The binder covered a largely hydrophobic surface formed by two helices of the target, a bacteriophage protein from Pseudomonadota. Leucine, isoleucine and valine side chains filled the middle of this surface, polar and charged residues lined its rim, and the target's basic C-terminal tail lay at one end. All structures and changes in binding described here were predicted by computation, and none was measured in an experiment.

Target sequence: MGFIKTDRLKDVLQSISGLVDKQVLVGIPDSTAGRKDEGAPLSNAEIGYIQENGAPEINLPARPHLVPGVAAAQPKTLPQLQKGVEAALDGDLDGAKRRMSMAGLAAQSSVRALINSGIGPALSDATLRNRARRGRKGAKEELASREAGQQPSTELAKPLVDTAQYRNSITYVLRKRK

Starting binder, a three-helix minibinder of 73 residues: MDFYDRHYLALSPYIYGKGKMSPEQKKEVKEALNDLKNFLLEIAEKVGGEEGKKTKEKVYKVFSELFKMVEAQ

Backbone model:
Amino acid sequence: MGFIKTDRLKDVLQSISGLVDKQVLVGIPDSTAGRKDEGAPLSNAEIGYIQENGAPEINLPARPHLVPGVAAAQPKTLPQLQKGVEAALDGDLDGAKRRMSMAGLAAQSSVRALINSGIGPALSDATLRNRARRGRKGAKEELASREAGQQPSTELAKPLVDTAQYRNSITYVLRKRK
Amino acid sequence: MDFYDRHYLALSPYIYGKGKMSPEQKKEVKEALNDLKNFLLEIAEKVGGEEGKKTKEKVYKVFSELFKMVEAQ
């Protein structure tokens, strides 16, 4: 270490700077190029924000999934970030970036798995009726279960999982750190 | 302050420069190096355990050499 050549040292500095410049974000990317239309339907990103935080004015409960899903990924993401740090210290910027991407993928997978597990609270009767009108057998069965006096559950009609479009929109990106 | 811009601008004379640094330039480079070091140490701290400790030791070793080279300019 005490005999690192000047050009090697510049490579190490550039790799460390490149690693630090980026952060991994997990969520739903918004395209600013396509969002000029007034009256457009809610984007997946807007749906994600509303679902994470809830909307009490329309009786929509909070269903946190992005923050807890990323947090639950730490046993998988931290080893990748560690390896990214070590790659940067060796001057391997491409290796560091690959490790950041692997951490992002692990976090993305964790959020999607949390959604698939059935995030509470269970769906309202109104939402179940809408799903049943669209032919969702699980929603019909859950409504029948509630009519029979059973407690609401997420197993037959999972919140945030109607056609998988929202779940599949969850991704990771590498962005410049602020 | 933008974290990237602070580190990139402060380190540019060291990365691209060929002459000696002024005392003020050395101070700015050392501050940027210390910020980078602390960022990497934070990651190692979150890793924890024996692996986190090994990563911290490597960070200290590499940055010790970087600080020595800045002083020699």

The binder's first helix lay against target Lys10, Leu13, Val20 and Asp21. Its second spanned both target helices, from Ile16 and Val20 to Leu78 and Val85, and its third ran from target Gln82 past Leu89 to Leu9. Each mutant was made from the best design so far, called the baseline, and compared with it.

Y8K raised predicted affinity and became the baseline. Tyr8, on the binder's first helix, had made no lasting contact with the target, and the new lysine sat near target Lys176, a pairing of like charges that would normally be unfavorable. Elsewhere, binder Met69 picked up target Lys10, while binder Tyr14 let go of target Leu13. These contacts did not explain the gain.

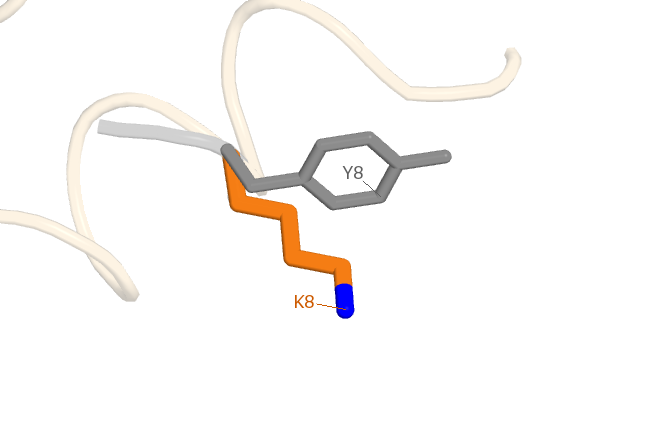
Y8K, with the old side chain in gray and the new one in orange; target residues, blue in close-ups, were too distant to be drawn here. Only one of the repeated predictions is pictured each time, with dashes for its possible hydrogen bonds; the text counts only contacts that most of the models share.

With V59Y, predicted affinity was lower, and the edit was dropped. Val59, on the binder's third helix, had only grazed target Val85 and Leu89. The tyrosine mutant could not be placed on the target with confidence, so its contacts were unknown. One plausible reading was that the gap had room for a small aliphatic side chain but not for an aromatic ring.

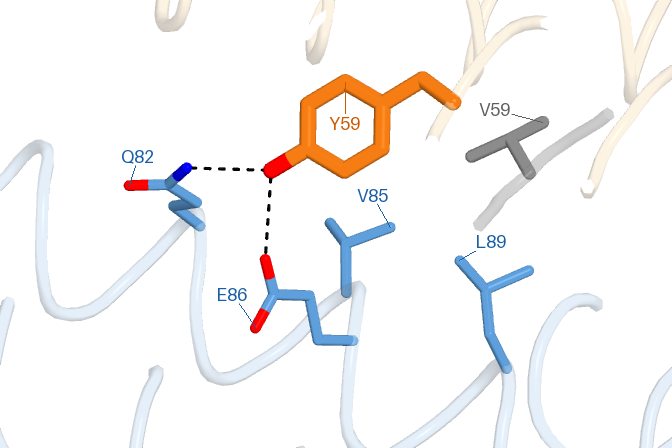
V59Y with target Gln82, Val85, Glu86 and Leu89.

K46F lowered predicted affinity, so the baseline kept its lysine. On the binder's second helix, Lys46 had rested against target Leu78, as the long hydrocarbon stem of a lysine can. Phenylalanine is ordinarily a good partner for leucine, but this mutant gave no reliable binding arrangement, and the cause of the loss stayed unclear.

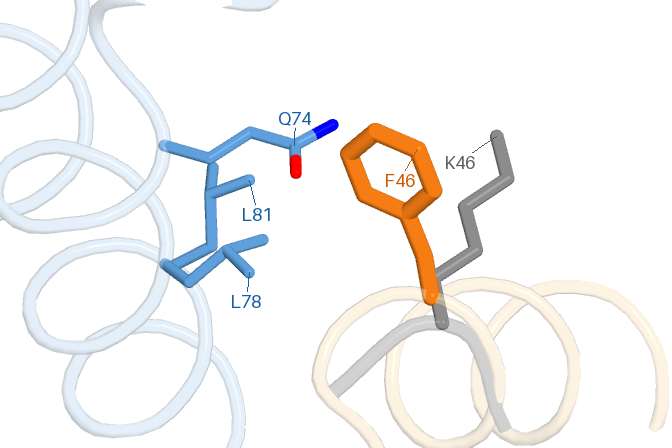
K46F with target Gln74, Leu78 and Leu81.

L36H gave much higher predicted affinity and was carried forward. Leu36, on the binder's second helix, had contacted target Ile16 and Val20. Histidine kept both and also reached target Ser17. Binder Asp5 formed a salt bridge with target Lys176, binder Tyr14 returned to target Leu13, and binder Ile15 met target Gln14. A ring with polar nitrogens probably suited this spot, where hydrophobic side chains bordered a hydroxyl, better than plain hydrocarbon did.

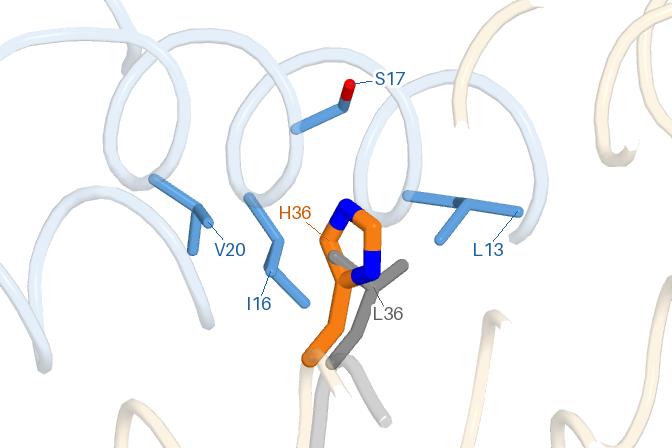
L36H with target Leu13, Ile16, Ser17 and Val20.

For K8H + Y14L + V47A, predicted affinity was higher, and all three edits entered the baseline. Binder Lys8 had by then formed a salt bridge with target Asp21, whereas His8 only brushed target Ser17. Binder Leu14 took over the tyrosine's contact with target Leu13, and binder Ala47 touched target Leu78 and Gln82 as valine had.

Binder Thr55 settled against target Gln82, Val85 and Glu86, although binder His36 lost target Ser17 and binder Glu51 lost a backbone hydrogen bond to target Gln82. The smaller alanine may have let this end of the binder sit closer, but no single edit could be credited.

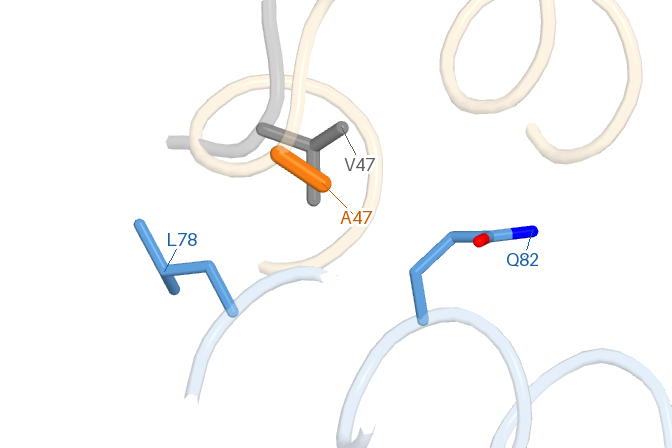
V47A with target Leu78 and Gln82.

G17S + H36L + A47V had lower predicted affinity and was set aside. In a binder loop, serine at position 17 skimmed target Lys10 just as glycine had. The other two edits restored starting residues without changing partners: target Ile16 and Val20 for binder Leu36, and target Leu78 and Gln82 for binder Val47. Binder Thr55, however, lost its packing against target Gln82 and Val85. The result agreed with the earlier advantage of histidine over leucine, though the valine or serine could also have contributed.

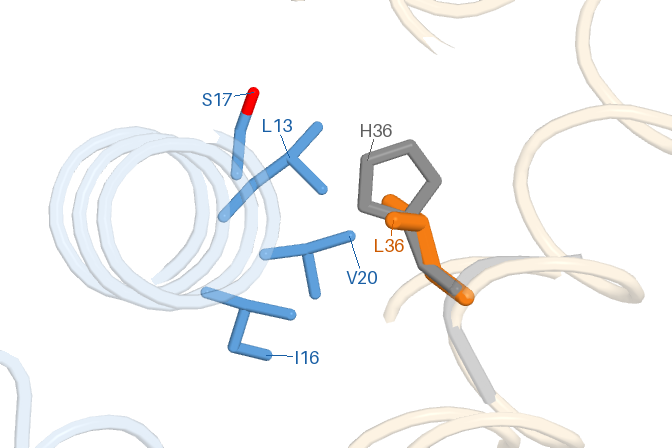
H36L with target Leu13, Ile16, Ser17 and Val20.

H8A + L33I + H36I left predicted affinity lower, and none of its edits was kept. Binder Ala8 lacked even the faint touch that histidine had made on target Ser17. On the binder's second helix, Ile33 lost the leucine's contact with target Leu13, and Ile36 scarcely reached target Ile16 and Val20. Binder Tyr16 also lost a hydrogen bond to target Gln14, while binder Leu40 and Val59 came away from target Ile16 and Leu89, respectively. Isoleucine branches close to the backbone and may have fitted these sites poorly, but the effects could not be separated.

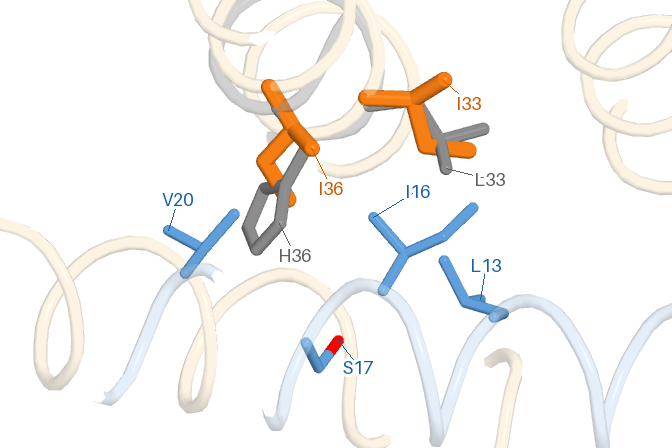
L33I + H36I with target Leu13, Ile16, Ser17 and Val20.

With Y4R + I15Q + H36Q, predicted affinity was about the same, and the baseline stood. Binder Tyr4 had leaned on target Asp21 and Lys176. Arginine kept the Lys176 contact, formed a salt bridge with Asp21 and hydrogen-bonded to the backbone of target Arg177. Binder Gln15 held target Leu13 but not Gln14, and binder Gln36 covered target Ile16 and Val20 while hydrogen-bonding to Ser17. Losses may have offset these new bonds, since binder Tyr16 no longer bonded to target Gln14, and binder Leu33 and Leu66 left target Leu13.

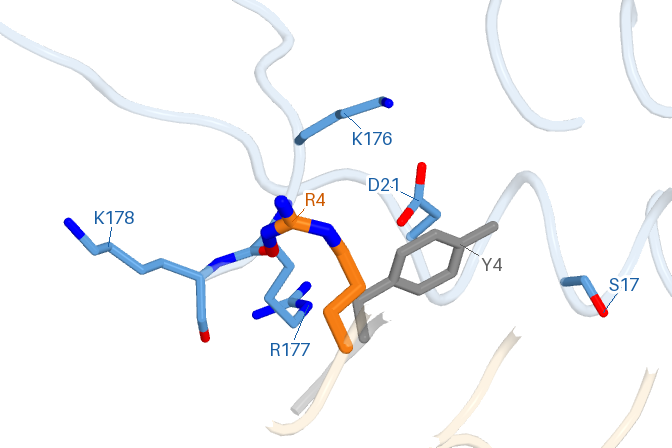
Y4R with target Ser17, Asp21, Lys176, Arg177 and Lys178.

T55S left predicted affinity essentially unchanged and was not adopted. Thr55, on the binder's third helix, had hydrogen-bonded to target Gln82 and Glu86 and nestled against both, along with Val85. Serine kept the hydrogen bonds and gave up the packing, which suggested that the hydroxyl mattered more than the methyl group. It also cast doubt on Thr55 packing as the cause of the earlier rise and fall.

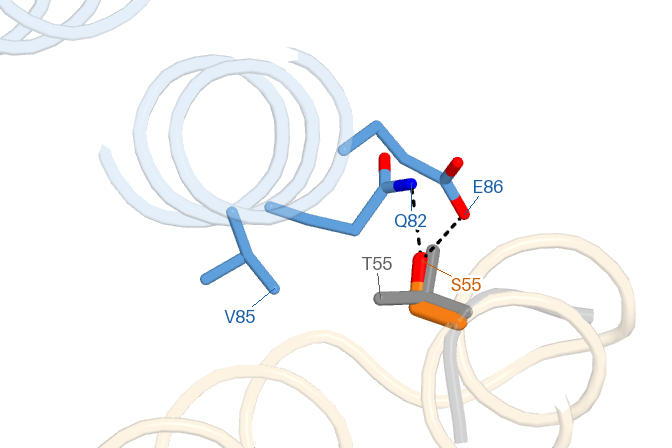
T55S with target Gln82, Val85 and Glu86.

Y4G made little difference to predicted affinity, and tyrosine stayed in the baseline. Removing the ring from the start of the binder's first helix ended its packing with target Lys176 and left only glancing contact with target Asp21 and Arg177. Together with the arginine variant, this implied that the side chain at this edge position contributed little.

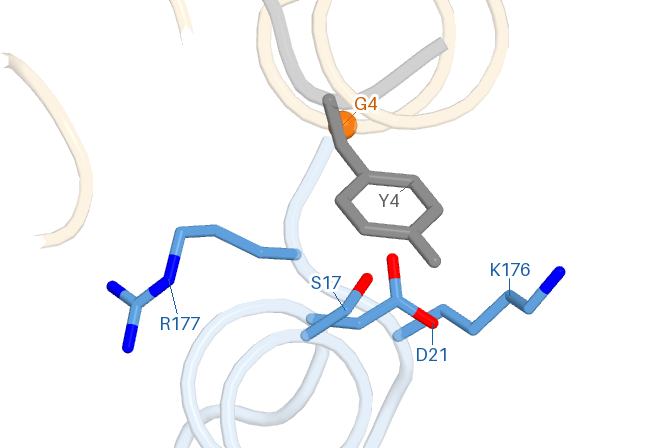
Y4G with target Ser17, Asp21, Lys176 and Arg177.

After H36Y, predicted affinity was level with the baseline, which retained histidine. The larger ring kept target Ile16 and Val20, extended to Leu13 and Ser17, and hydrogen-bonded to that serine. Binder Asp2 also gained a salt bridge with target Lys176. The added contacts brought no clear benefit, perhaps because histidine already offered the useful combination of a packing surface and a polar group.

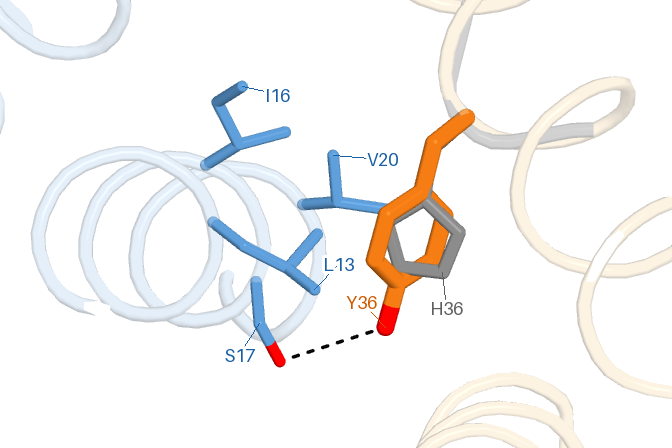
H36Y with target Leu13, Ile16, Ser17 and Val20.

K58R + V59F + V62I gave far lower predicted affinity and was discarded. All three positions, on the binder's third helix, still touched target Leu89, and arginine preserved the lysine's salt bridges with target Glu86 and Asp90. Binder Leu40 gained target Val20, and binder Glu51 regained its backbone bond to target Gln82, while binder Leu33 and Ala47 lost target Leu13 and Leu78, respectively.

These shifts hardly accounted for so large a drop. Three bigger side chains around one leucine may have crowded the interface, in keeping with V59Y, but the loss could not be assigned to one edit.

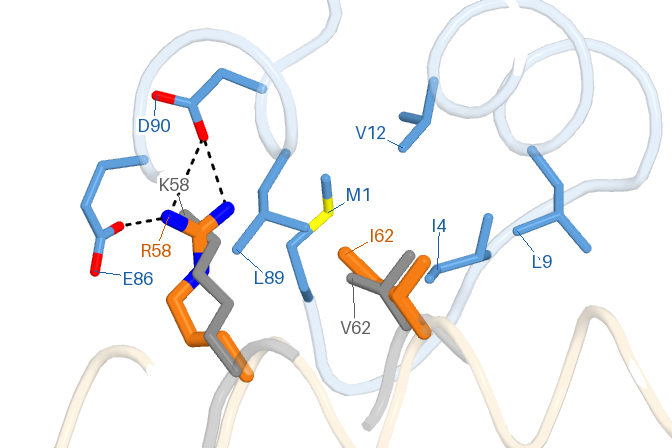
K58R + V62I with target Met1, Ile4, Leu9, Val12, Glu86, Leu89 and Asp90.

With I15S, predicted affinity held roughly steady, and the baseline was kept. Ile15, on the binder's first helix, had lain against target Leu13 and Gln14. Serine made only marginal contact with those residues and target Lys10, and binder Leu33 slipped off Leu13 as well. Other binder leucines around target Leu13 may have made this packing dispensable.

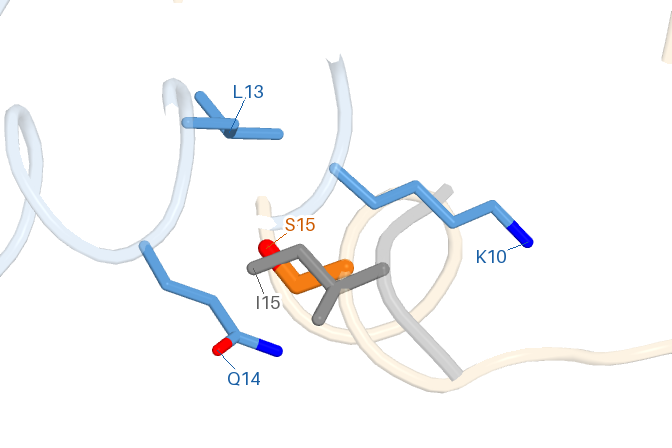
I15S with target Lys10, Leu13 and Gln14.

E51Q produced no appreciable change in predicted affinity and was not carried forward. Glutamate and glutamine alike, near the start of the binder's third helix, only just reached target Gln82. The negative charge seemed to matter little at such a peripheral site.

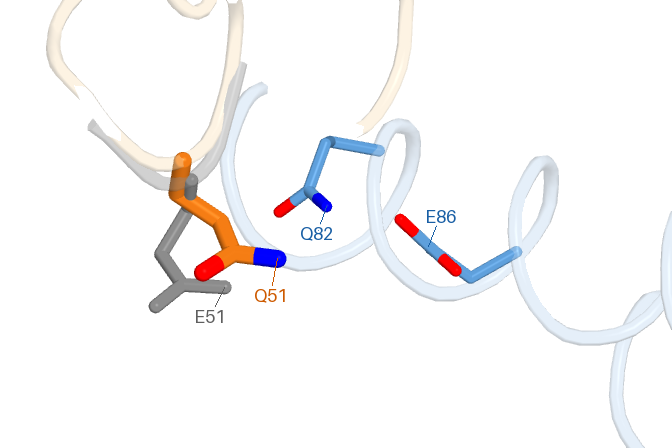
E51Q with target Gln82 and Glu86.

K58I made predicted affinity much lower, and lysine was retained. Binder Lys58 had lain across target Leu89 while forming salt bridges with target Glu86 and Asp90. No dependable complex emerged for the mutant, so its contacts could not be read. Isoleucine is shorter, branched and uncharged, and the loss of charge pairing with this acidic patch was the likely cause.

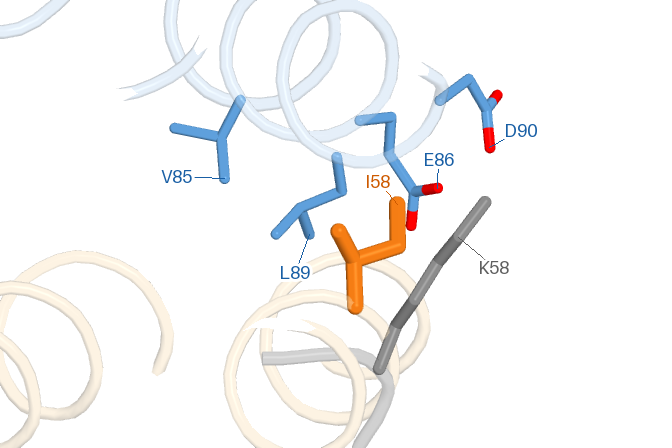
K58I, laid onto the baseline's pose, with target Val85, Glu86, Leu89 and Asp90.

The best design overall differed from the start by Y8H + Y14L + L36H + V47A. Its predicted affinity was much higher than that of the starting binder, and its interface was modelled with confidence.

Final sequence: MDFYDRHHLALSPLIYGKGKMSPEQKKEVKEALNDHKNFLLEIAEKAGGEEGKKTKEKVYKVFSELFKMVEAQ

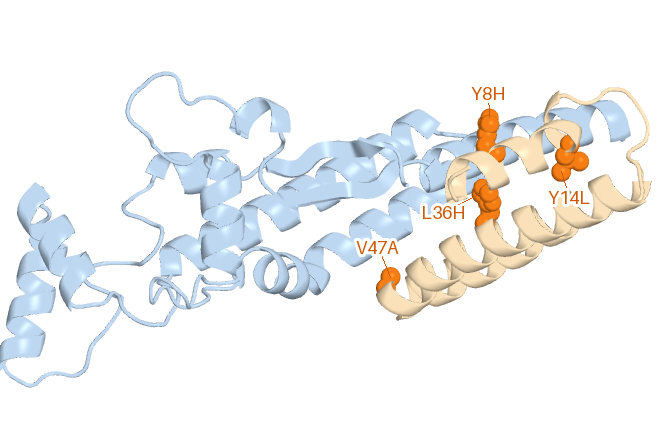
The whole final complex, with the target in pale blue, the binder in pale orange and the side chains that differed from the start as orange spheres.

The predictions favored a binder that covered the target's hydrophobic center and matched the polar residues beside it. The clearest preferences were at binder positions 36 and 58. Position 36 did best with a side chain that could lie on target Ile16 and Val20 while carrying a polar group near Ser17: histidine, tyrosine or, in a combined mutant, glutamine. Position 58 favored lysine, with its stem on target Leu89 and its charge paired with Glu86 and Asp90. Beside it, position 59 favored a small valine, and either threonine or serine at 55 supplied hydrogen bonds to target Gln82 and Glu86.

Binder Phe39, Leu40, Ile43, Phe63, Leu66 and Met69 provided much of the remaining modelled packing but were never varied, while positions 4, 15 and 51 tolerated the edits tried. The choices to avoid, according to the predictions, were leucine and probably isoleucine at 36, phenylalanine at 46, an aromatic ring at 59, and isoleucine in place of the charged lysine at 58.